Antibody Fv variants against an Oceanospirillaceae UBA domain-containing protein

The target was a UBA domain-containing protein from Oceanospirillaceae, taken as this sequence: MDHNKLSTQLKQLLKQGYSKDEIRNLIIAPRAAVEQALCELQSQHNQQQQQARILRGQADFAISLRR

The starting Fv, numbered sequentially along each chain, was: VH: EVQLVESGGGLVQPGGSLRLSCAASGFTFSEHNMNWVRQAPGKGLEWVGEIRNDWNGYTTHYAESVKGRFTISRDDSKNSLYLQMNSLKTEDTAVYYCARFVKPASISPDEDLGKSPWGQGTTVTVSS VL: DIVMTQTPLSLSVTPGQPASISCKSSQSLLASFGITLLNWVLQKPGQSPQRLIYEASKRDSGVPDRFSGSGSGTDFTLKISRVEAEDVGVYYCMQILDLVTFGQGTKLEIK

This is the structural model for those sequences.
């Protein structure tokens, strides 16, 4: 399976609420390819979470200045 | 072994509040959506709501019958699921279960994923 | 909301005889990769519910082979080839495709 195709499928399943464990049991693909794609998707997710925390902290700081 | 243990049920008057807890073990709690389901005496199963996993931003969804009155939350560091119930009505009287609904629901070498038992339930009685 | 409709709501069966329960969904339950997100759940008297069948047709671990699930799309059936006394309880179909919805339940009793 093409790596871009696999990554797109896995992201769609994650967005649908599948766990990584469920994905590992569902997907028929080489284990190494699945694990690599999940690792890359997790890195993207972690970057998005870190970015969201930064934006919230900026909003919370602005709120505290209004006091 | 996957376990879900509900607690916090009791007797409460209409208009009151109650907070239910569910302690989870035997699986990676933060990766899974979690659900509350209730069963009124002599009645069928009714889905109450869900809270989605970390990947899906912990968003919540509720049955229309409880929307605005109930709030689902979770603490992944404590493997715990919560249900805050406000403005309780007599029709909220039920046994409350927490549950994980696995998709796909297949048996795997990680047997804890394939087993998805419900908790024993906790009883909420709303009565004057 | 996906509506789940079970028939019959009550079933009284002589031991050793077959039983059949129908479940219909208001929408197709077919998800990604051709997976049908339909479960059958049994609640025995005085017990918590327990999953019996998943993906419409797959038996959970420890479920006897006299239980079989079938169907696709919107029409599903649970069959018990030979009913035993331990099979009494309430059977629910449930969908997990879009949120969660249960059927009304089918109470199975022994004649």
């Amino acid at each position: 399976m093409d790596h871009n195709k696999l990554s797109t499928q896995l992201k769609q399943l994650l967005k649908q609420g599948y766990s990584k464990d469920e994905i590992r049991n569902l997907i028929i693909a080489p284990r190494a390819a699945v694990e690599q794609a999940l690792c890359e998707l997790q890195s993207q997710h972690n970057q998005q979470q870190q970015q969201a925390r930064i934006l919230r902290g900026q909003a919370d700081f602005a709120i505290s200045l209004r006091r | 072994e996957v376990q879900l243990v509900e607690s916090g049920g009791g007797l409460v008057q209409p208009g009151g509040s109650l907070r239910l807890s569910c302690a989870a073990s035997g699986f990676t709690f933060s990766e899974h959506n979690m659900n509350w389901v209730r069963q009124a005496p002599g009645k069928g199963l009714e889905w109450v709501g869900e809270i989605r996993n970390d990947w899906n931003g912990y968003t919540t969804h509720y049955a229309e019958s409880v929307k605005g009155r109930f709030t689902i939350s979770r603490d992944d560091s404590k493997n715990s699921l919560y249900l805050q119930m406000n403005s309780l009505k007599t029709e909220d009287t039920a046994v409350y279960y927490c549950a994980r609904f696995v998709k796909p629901a297949s048996i795997s070498p990680d047997e804890d994923l394939g087993k998805s038992p419900w908790g024993q339930g906790t009883t909420v009685t709303v009565s004057s | 909301d996906i509506v789940m409709t079970q028939t019959p709501l009550s079933l009284s069966v002589t031991p050793g005889q077959p039983a059949s329960i129908s479940c219909k969904s208001s929408q197709s339950l077919l998800a990604s990769f051709g997976i049908t997100l339909l479960n059958w759940v049994l609640q025995k008297p005085g017990q918590s519910p327990q999953r019996l069948i998943y993906e419409a047709s797959k038996r959970d671990s420890g479920v006897p082979d006299r239980f079989s699930g079938s169907g696709s799309g919107t029409d599903f059936t649970l069959k018990i080839s030979r009913v035993e006394a331990e099979d009494v309880g309430v059977y629910y179909c449930m969908q997990i495709l879009d949120l969660v919805t249960f059927g009304q339940g089918t109470k199975l009793e022994i004649k």

All structures and binding effects here are computed predictions, so experiments might show something different.

Introducing heavy N53D into CDR-H2 left the predicted affinity about where it started. The starting Fv could not be placed reliably on the target, so there were no earlier contacts to compare. In the variant, heavy Asp53 rested against target Ser19 and hydrogen-bonded to the backbone of target Lys20. Those contacts brought no clear advantage, and the starting design remained the incumbent, meaning the best so far and the parent of the next variant.

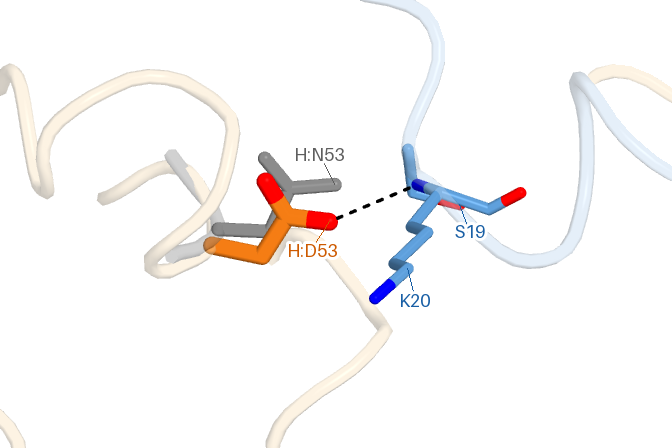
Heavy N53D beside target Ser19 and Lys20, with the old binder laid onto the new pose, the old side chain gray, the new one orange and target residues blue. The close-ups each come from a single predicted structure, whose polar contacts are dashed; the text counts only contacts that most of the models share.

For heavy P104D, in CDR-H3, the predicted change in binding was an increase, and this variant became the incumbent. Where the proline version had no dependable pose, heavy Asp104 made a hydrogen bond through its backbone to target Glu22, lay against target Glu22 and Leu26, and hydrogen-bonded to target Asn25. Proline has no backbone NH and restricts the shape of a loop, so removing it plausibly let the main chain settle against this target helix.

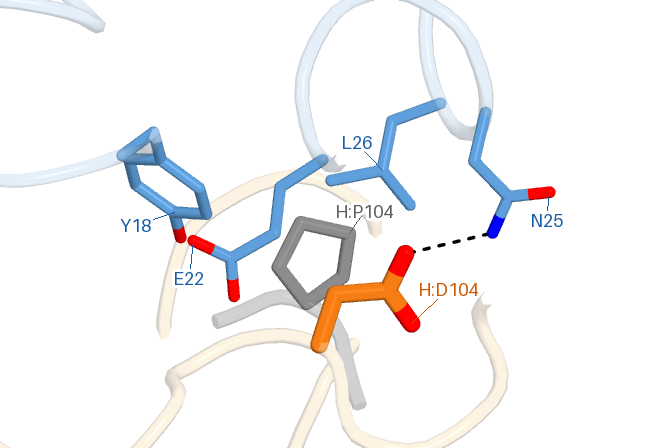
Heavy P104D with target Tyr18, Glu22, Asn25 and Leu26.

The heavy D104A variant was expected to bind on par with the incumbent, so Asp104 stayed. Alanine lost the hydrogen bond to target Asn25 but kept the backbone bond and the packing against target Glu22 and Leu26. Nearby, heavy Ile107 came away from the target, while heavy Val102 and Leu113 picked up target Glu22. The earlier gain therefore probably owed more to replacing proline than to adding a negative charge.

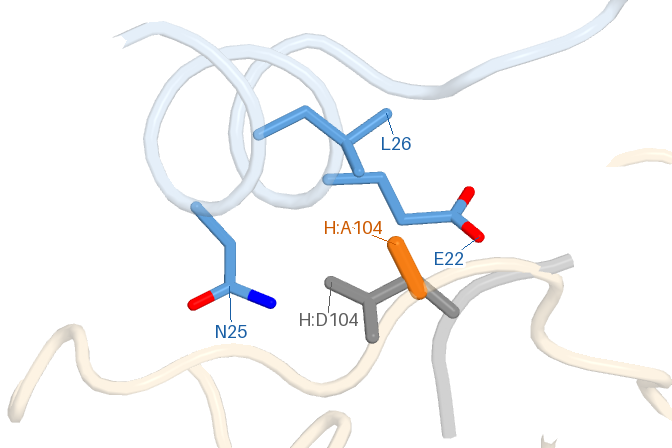
Heavy D104A with target Glu22, Asn25 and Leu26.

Putting heavy N56H into CDR-H2 sharply decreased the predicted affinity, and the mutation was dropped. Heavy Asn56 had hydrogen-bonded to the backbone of target Leu14 and leaned on target Lys15. With histidine, the Fv no longer had a reliable pose. A position this close to the target's main chain may have too little room for a rigid ring, although no trustworthy structure was available to confirm a clash.

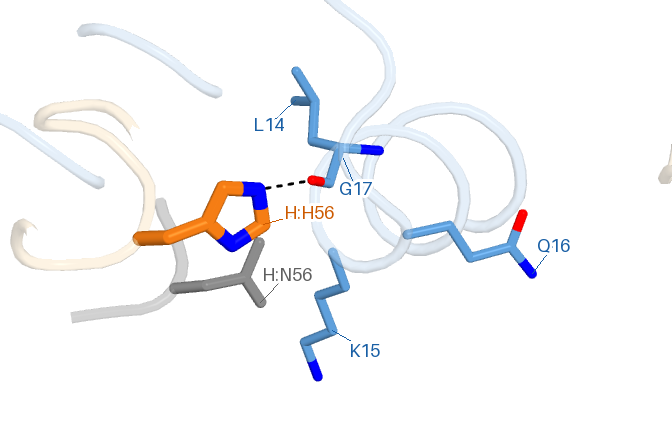
Heavy N56H with target Leu14, Lys15, Gln16 and Gly17.

For heavy D54K, in the same loop, the computed effect was a large loss of binding, and the incumbent stood. Heavy Asp54 had sat against target His45 and hydrogen-bonded to both it and target Gln49, whereas the lysine variant could not be placed with confidence. A short carboxylate accepts hydrogen bonds from such side chains, while lysine is a long, positively charged donor. Length, charge or the lost bonds could each have been responsible.

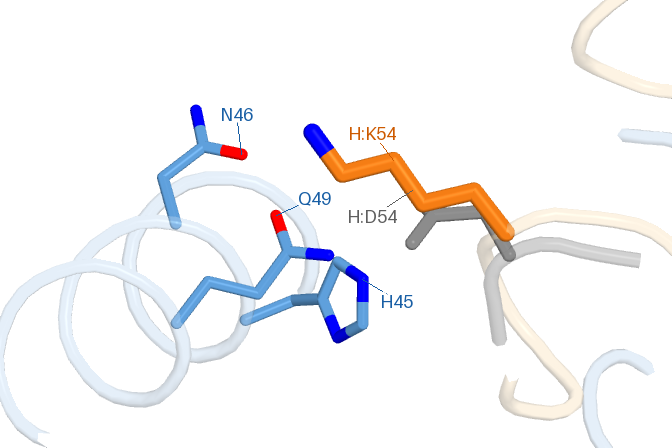
Heavy D54K, laid onto the earlier design's pose, with target His45, Asn46 and Gln49.

The heavy E111D variant was predicted to bind about as well as the incumbent and was not kept. Neither glutamate nor aspartate at this CDR-H3 position held a steady contact with the target. Shortening the side chain while preserving its charge presumably changed little at the interface.

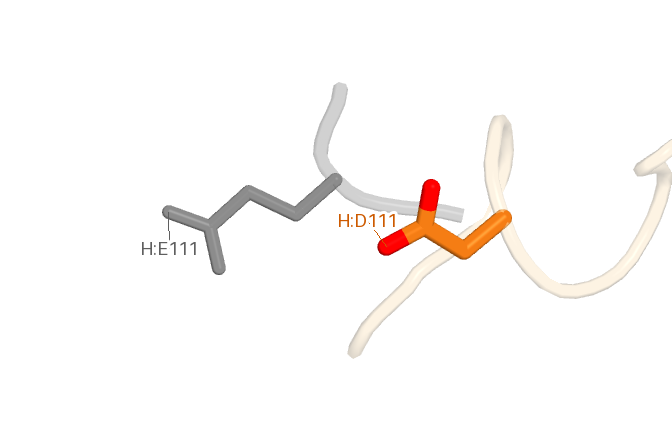
Heavy E111D, with the old binder laid onto the new pose and no target residue near enough to draw.

Introducing heavy N56A increased the predicted affinity, and the mutation joined heavy P104D in the incumbent. Alanine still touched target Lys15 but gave up the hydrogen bond to the backbone of target Leu14, which heavy Asn53 now supplied. Heavy Trp55 also reached target Gln42, while light Ser32 lost a hydrogen bond to target Gln16. Taken with the histidine result, this suggested that a small side chain here lets the rest of CDR-H2 seat better.

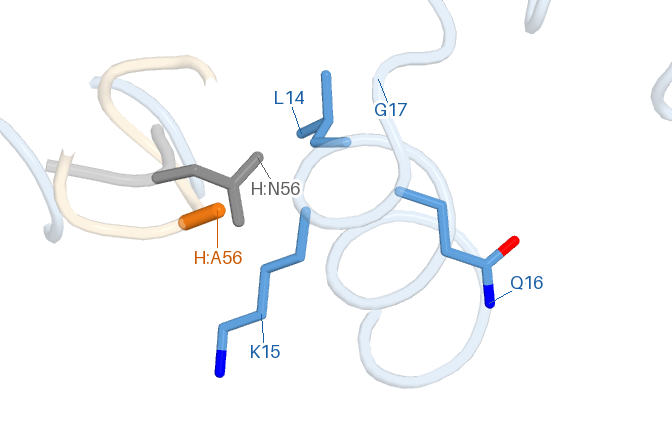
Heavy N56A with target Leu14, Lys15, Gln16 and Gly17.

With light F33V, in CDR-L1, modelled binding rose, and this mutation was carried forward too. Light Phe33 had covered a hydrophobic patch of target Leu13, Leu26 and Ile27. Valine kept the leucines and exchanged target Ile27 for Tyr18. Elsewhere, heavy Asn33 gained a hydrogen bond to the backbone of target Gln16, and heavy Glu31 let go of target Lys20. An aliphatic side chain may fit this patch more comfortably than a flat ring, allowing the Fv to sit a little differently.

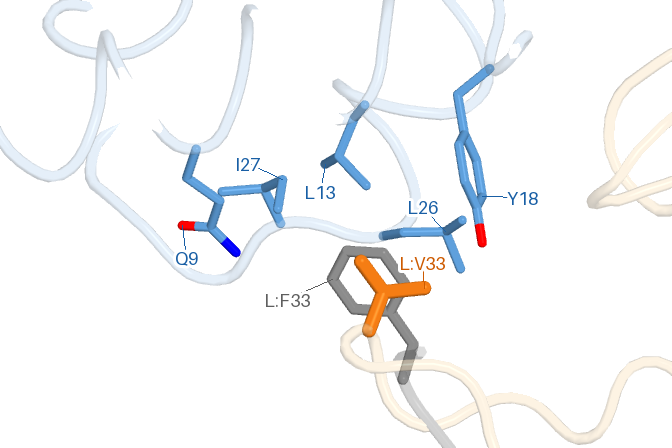
Light F33V with target Gln9, Leu13, Tyr18, Leu26 and Ile27.

The heavy N33Q variant, altered in CDR-H1, was expected to bind more weakly than the incumbent and was set aside. Asparagine's hydrogen bond to the backbone of target Gln16 disappeared, and glutamine merely rested on target Gly17. Both side chains end in an amide, but hydrogen bonds are particular about distance and angle, and the extra methylene probably moved that amide out of register.

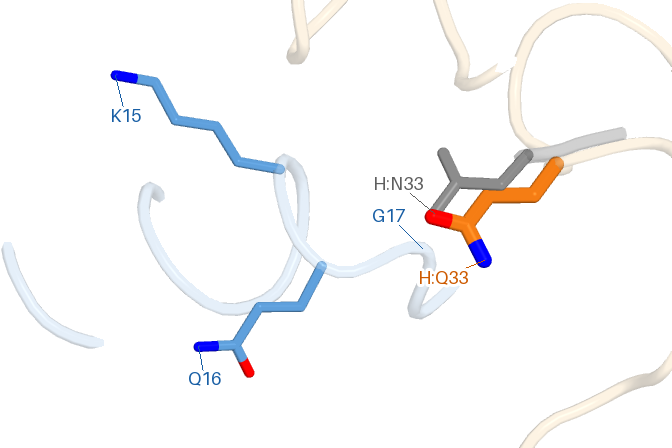
Heavy N33Q with target Lys15, Gln16 and Gly17.

Bringing heavy D104G into CDR-H3 lowered the predicted affinity, so aspartate was retained. Glycine kept none of the steady contacts with target Glu22, Asn25 and Leu26. Heavy Asn33 and Asn53 also lost their bonds to the target backbone, and heavy Glu111 came close to the like-charged target Asp21. Since alanine had been tolerated, the position seemed to need at least a methyl group, both for packing and for limiting the loop's flexibility.

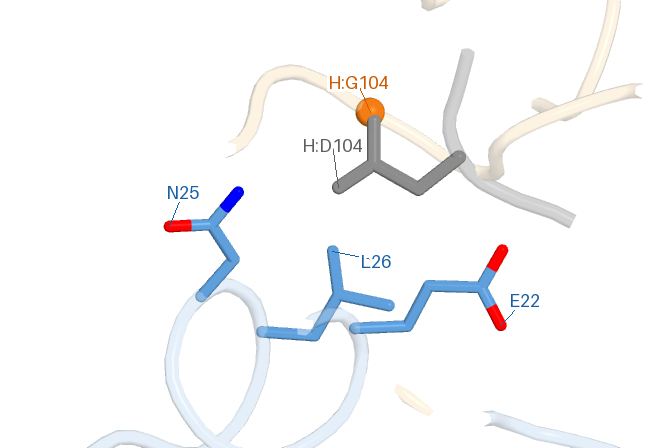
Heavy D104G with target Glu22, Asn25 and Leu26.

For heavy N33Y, the computed change was a gain in binding, which made this variant the incumbent. In place of asparagine's bond to the backbone of target Gln16, tyrosine hydrogen-bonded to the backbone of target Lys15 and lay along target Lys15, Gln16 and Gly17. Extra length alone had not helped glutamine. The likely advantage was a broad ring that covered the end of this target helix while still offering its backbone a polar partner.

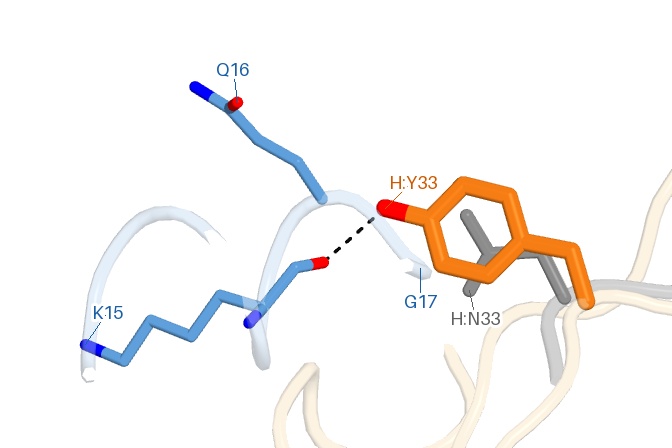
Heavy N33Y with target Lys15, Gln16 and Gly17.

The heavy W55S variant was predicted to bind far more weakly than the incumbent and was discarded. From CDR-H2, heavy Trp55 had bridged target Leu14 and Lys15 on one helix and target Leu41, Gln42 and His45 on another. With serine, no convincing pose remained. A small polar side chain cannot span that distance or cover the leucines, which pointed to the tryptophan as an anchor.

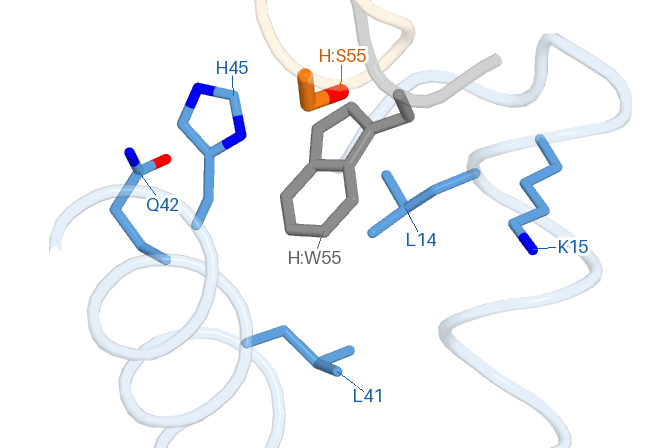
Heavy W55S with target Leu14, Lys15, Leu41, Gln42 and His45.

Introducing heavy I107S into CDR-H3 left the predicted affinity essentially unchanged, and isoleucine stayed. Heavy Ile107 had lain across target Asp21, Glu22 and Asn25. Serine lost touch with target Asp21, kept the others and added a hydrogen bond to target Asn25. On such a polar surface, the new bond may have roughly paid for the reduced packing.

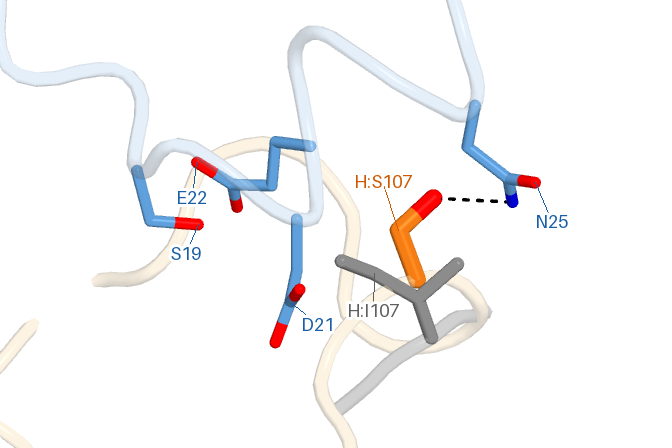
Heavy I107S with target Ser19, Asp21, Glu22 and Asn25.

For light V33M, the predictions showed no real change in binding, so the incumbent kept valine. Methionine preserved the contacts with target Leu13, Tyr18 and Leu26 and extended to target Ile27, while heavy Glu31 regained its bond to the backbone of target Lys20. The cost of ordering a flexible side chain may have offset these additions. Because methionine is fairly large, phenylalanine's disadvantage was perhaps more a matter of shape than of size.

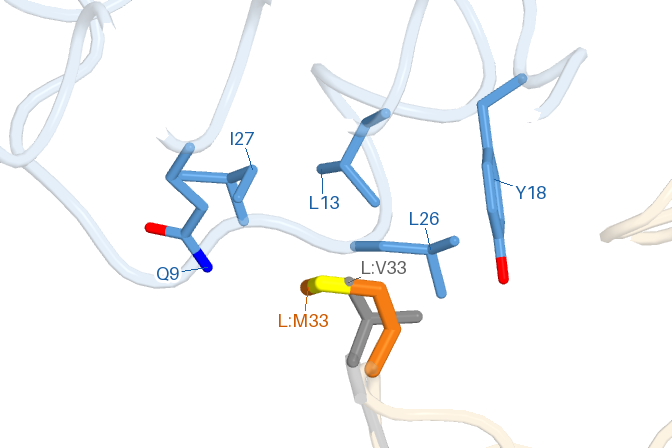
Light V33M with target Gln9, Leu13, Tyr18, Leu26 and Ile27.

The heavy W55I variant was expected to show much weaker binding than the incumbent and went no further. Isoleucine reached target Leu14 and His45 but missed target Lys15, Leu41 and Gln42. Heavy Tyr33 also stopped packing against target Lys15, and heavy Asn53 lost its bond to the backbone of target Leu14. New CDR-H1 contacts with target Gly17 and Lys20 evidently did not compensate. Hydrophobicity without the breadth of the indole appeared insufficient.

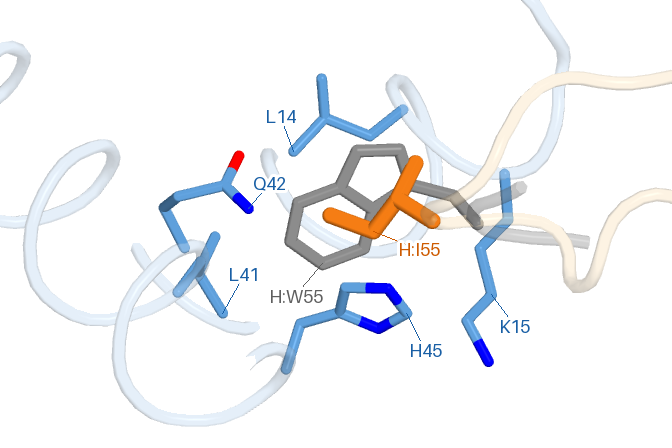
Heavy W55I with target Leu14, Lys15, Leu41, Gln42 and His45.

Placing light S32Y in CDR-L1 made little difference to the predicted affinity, and serine was kept. Light Ser32 had only grazed target Leu13, and tyrosine just brushed target Gln9. The position seemed to lie on the rim of the interface, where a ring could be accommodated but found little to cover.

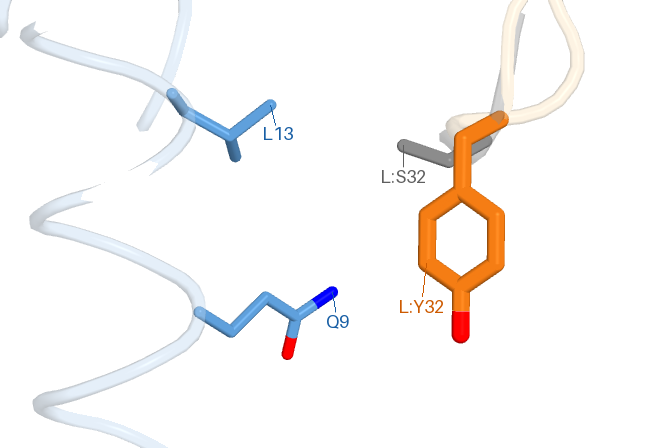
Light S32Y with target Gln9 and Leu13.

For heavy W55Y, the modelled effect on binding was a decrease, though a milder one than with serine or isoleucine, and tryptophan remained. Tyrosine held on to target Leu14, Lys15 and His45 but fell short of target Leu41 and Gln42. Its aromatic face probably reproduced part of the packing, while the larger fused ring was needed to cover both helices fully.

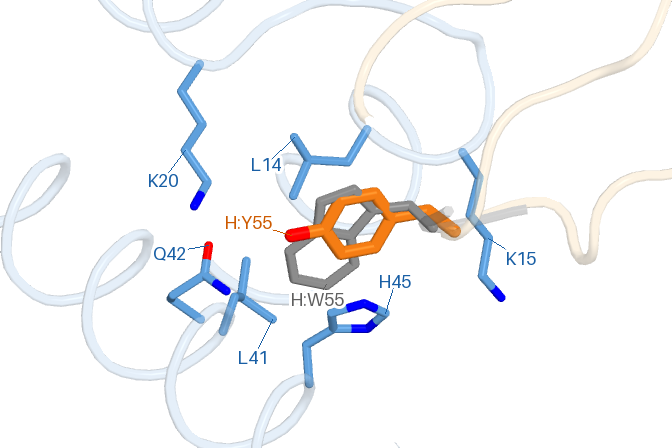
Heavy W55Y with target Leu14, Lys15, Lys20, Leu41, Gln42 and His45.

The best design overall combined heavy N33Y/N56A/P104D with light F33V. It was predicted to bind far better than the starting Fv, and its interface was modelled with confidence.

Its sequence was: VH: EVQLVESGGGLVQPGGSLRLSCAASGFTFSEHYMNWVRQAPGKGLEWVGEIRNDWAGYTTHYAESVKGRFTISRDDSKNSLYLQMNSLKTEDTAVYYCARFVKDASISPDEDLGKSPWGQGTTVTVSS VL: DIVMTQTPLSLSVTPGQPASISCKSSQSLLASVGITLLNWVLQKPGQSPQRLIYEASKRDSGVPDRFSGSGSGTDFTLKISRVEAEDVGVYYCMQILDLVTFGQGTKLEIK

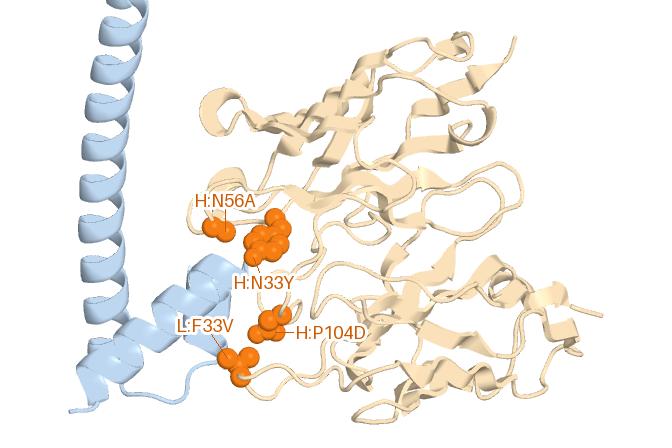
The whole final complex, with the target pale blue, the binder pale orange, and the side chains of heavy N33Y/N56A/P104D and light F33V as orange spheres.

For this target, the predictions favored a large aromatic anchor at heavy position 55, spanning target Leu14, Lys15, Leu41, Gln42 and His45, with tryptophan ahead of every replacement tried. Beside it they favored aspartate at heavy 54, facing target His45, and a small alanine at heavy 56, with heavy Asn53 bonding to the backbone of target Leu14. At heavy 33 they preferred tyrosine, which combined packing along target Lys15 to Gly17 with a hydrogen bond to the target backbone.

Against target Glu22, Asn25 and Leu26, the predictions favored a residue at heavy 104 with both a backbone NH and a side chain, and aspartate and alanine served about equally. Heavy Lys103 and Ser106 added contacts along this helix but were never varied, while heavy 107 accepted isoleucine or serine. The patch of target Leu13, Tyr18 and Leu26 was best matched by a nonaromatic hydrophobic residue at light 33, either valine or methionine. The mutations tried at heavy 111 and light 32 mattered little.

The choices to avoid, judging by predicted binding, were smaller side chains at heavy 55, lysine at heavy 54, histidine at heavy 56, glutamine at heavy 33, proline or glycine at heavy 104, and phenylalanine at light 33.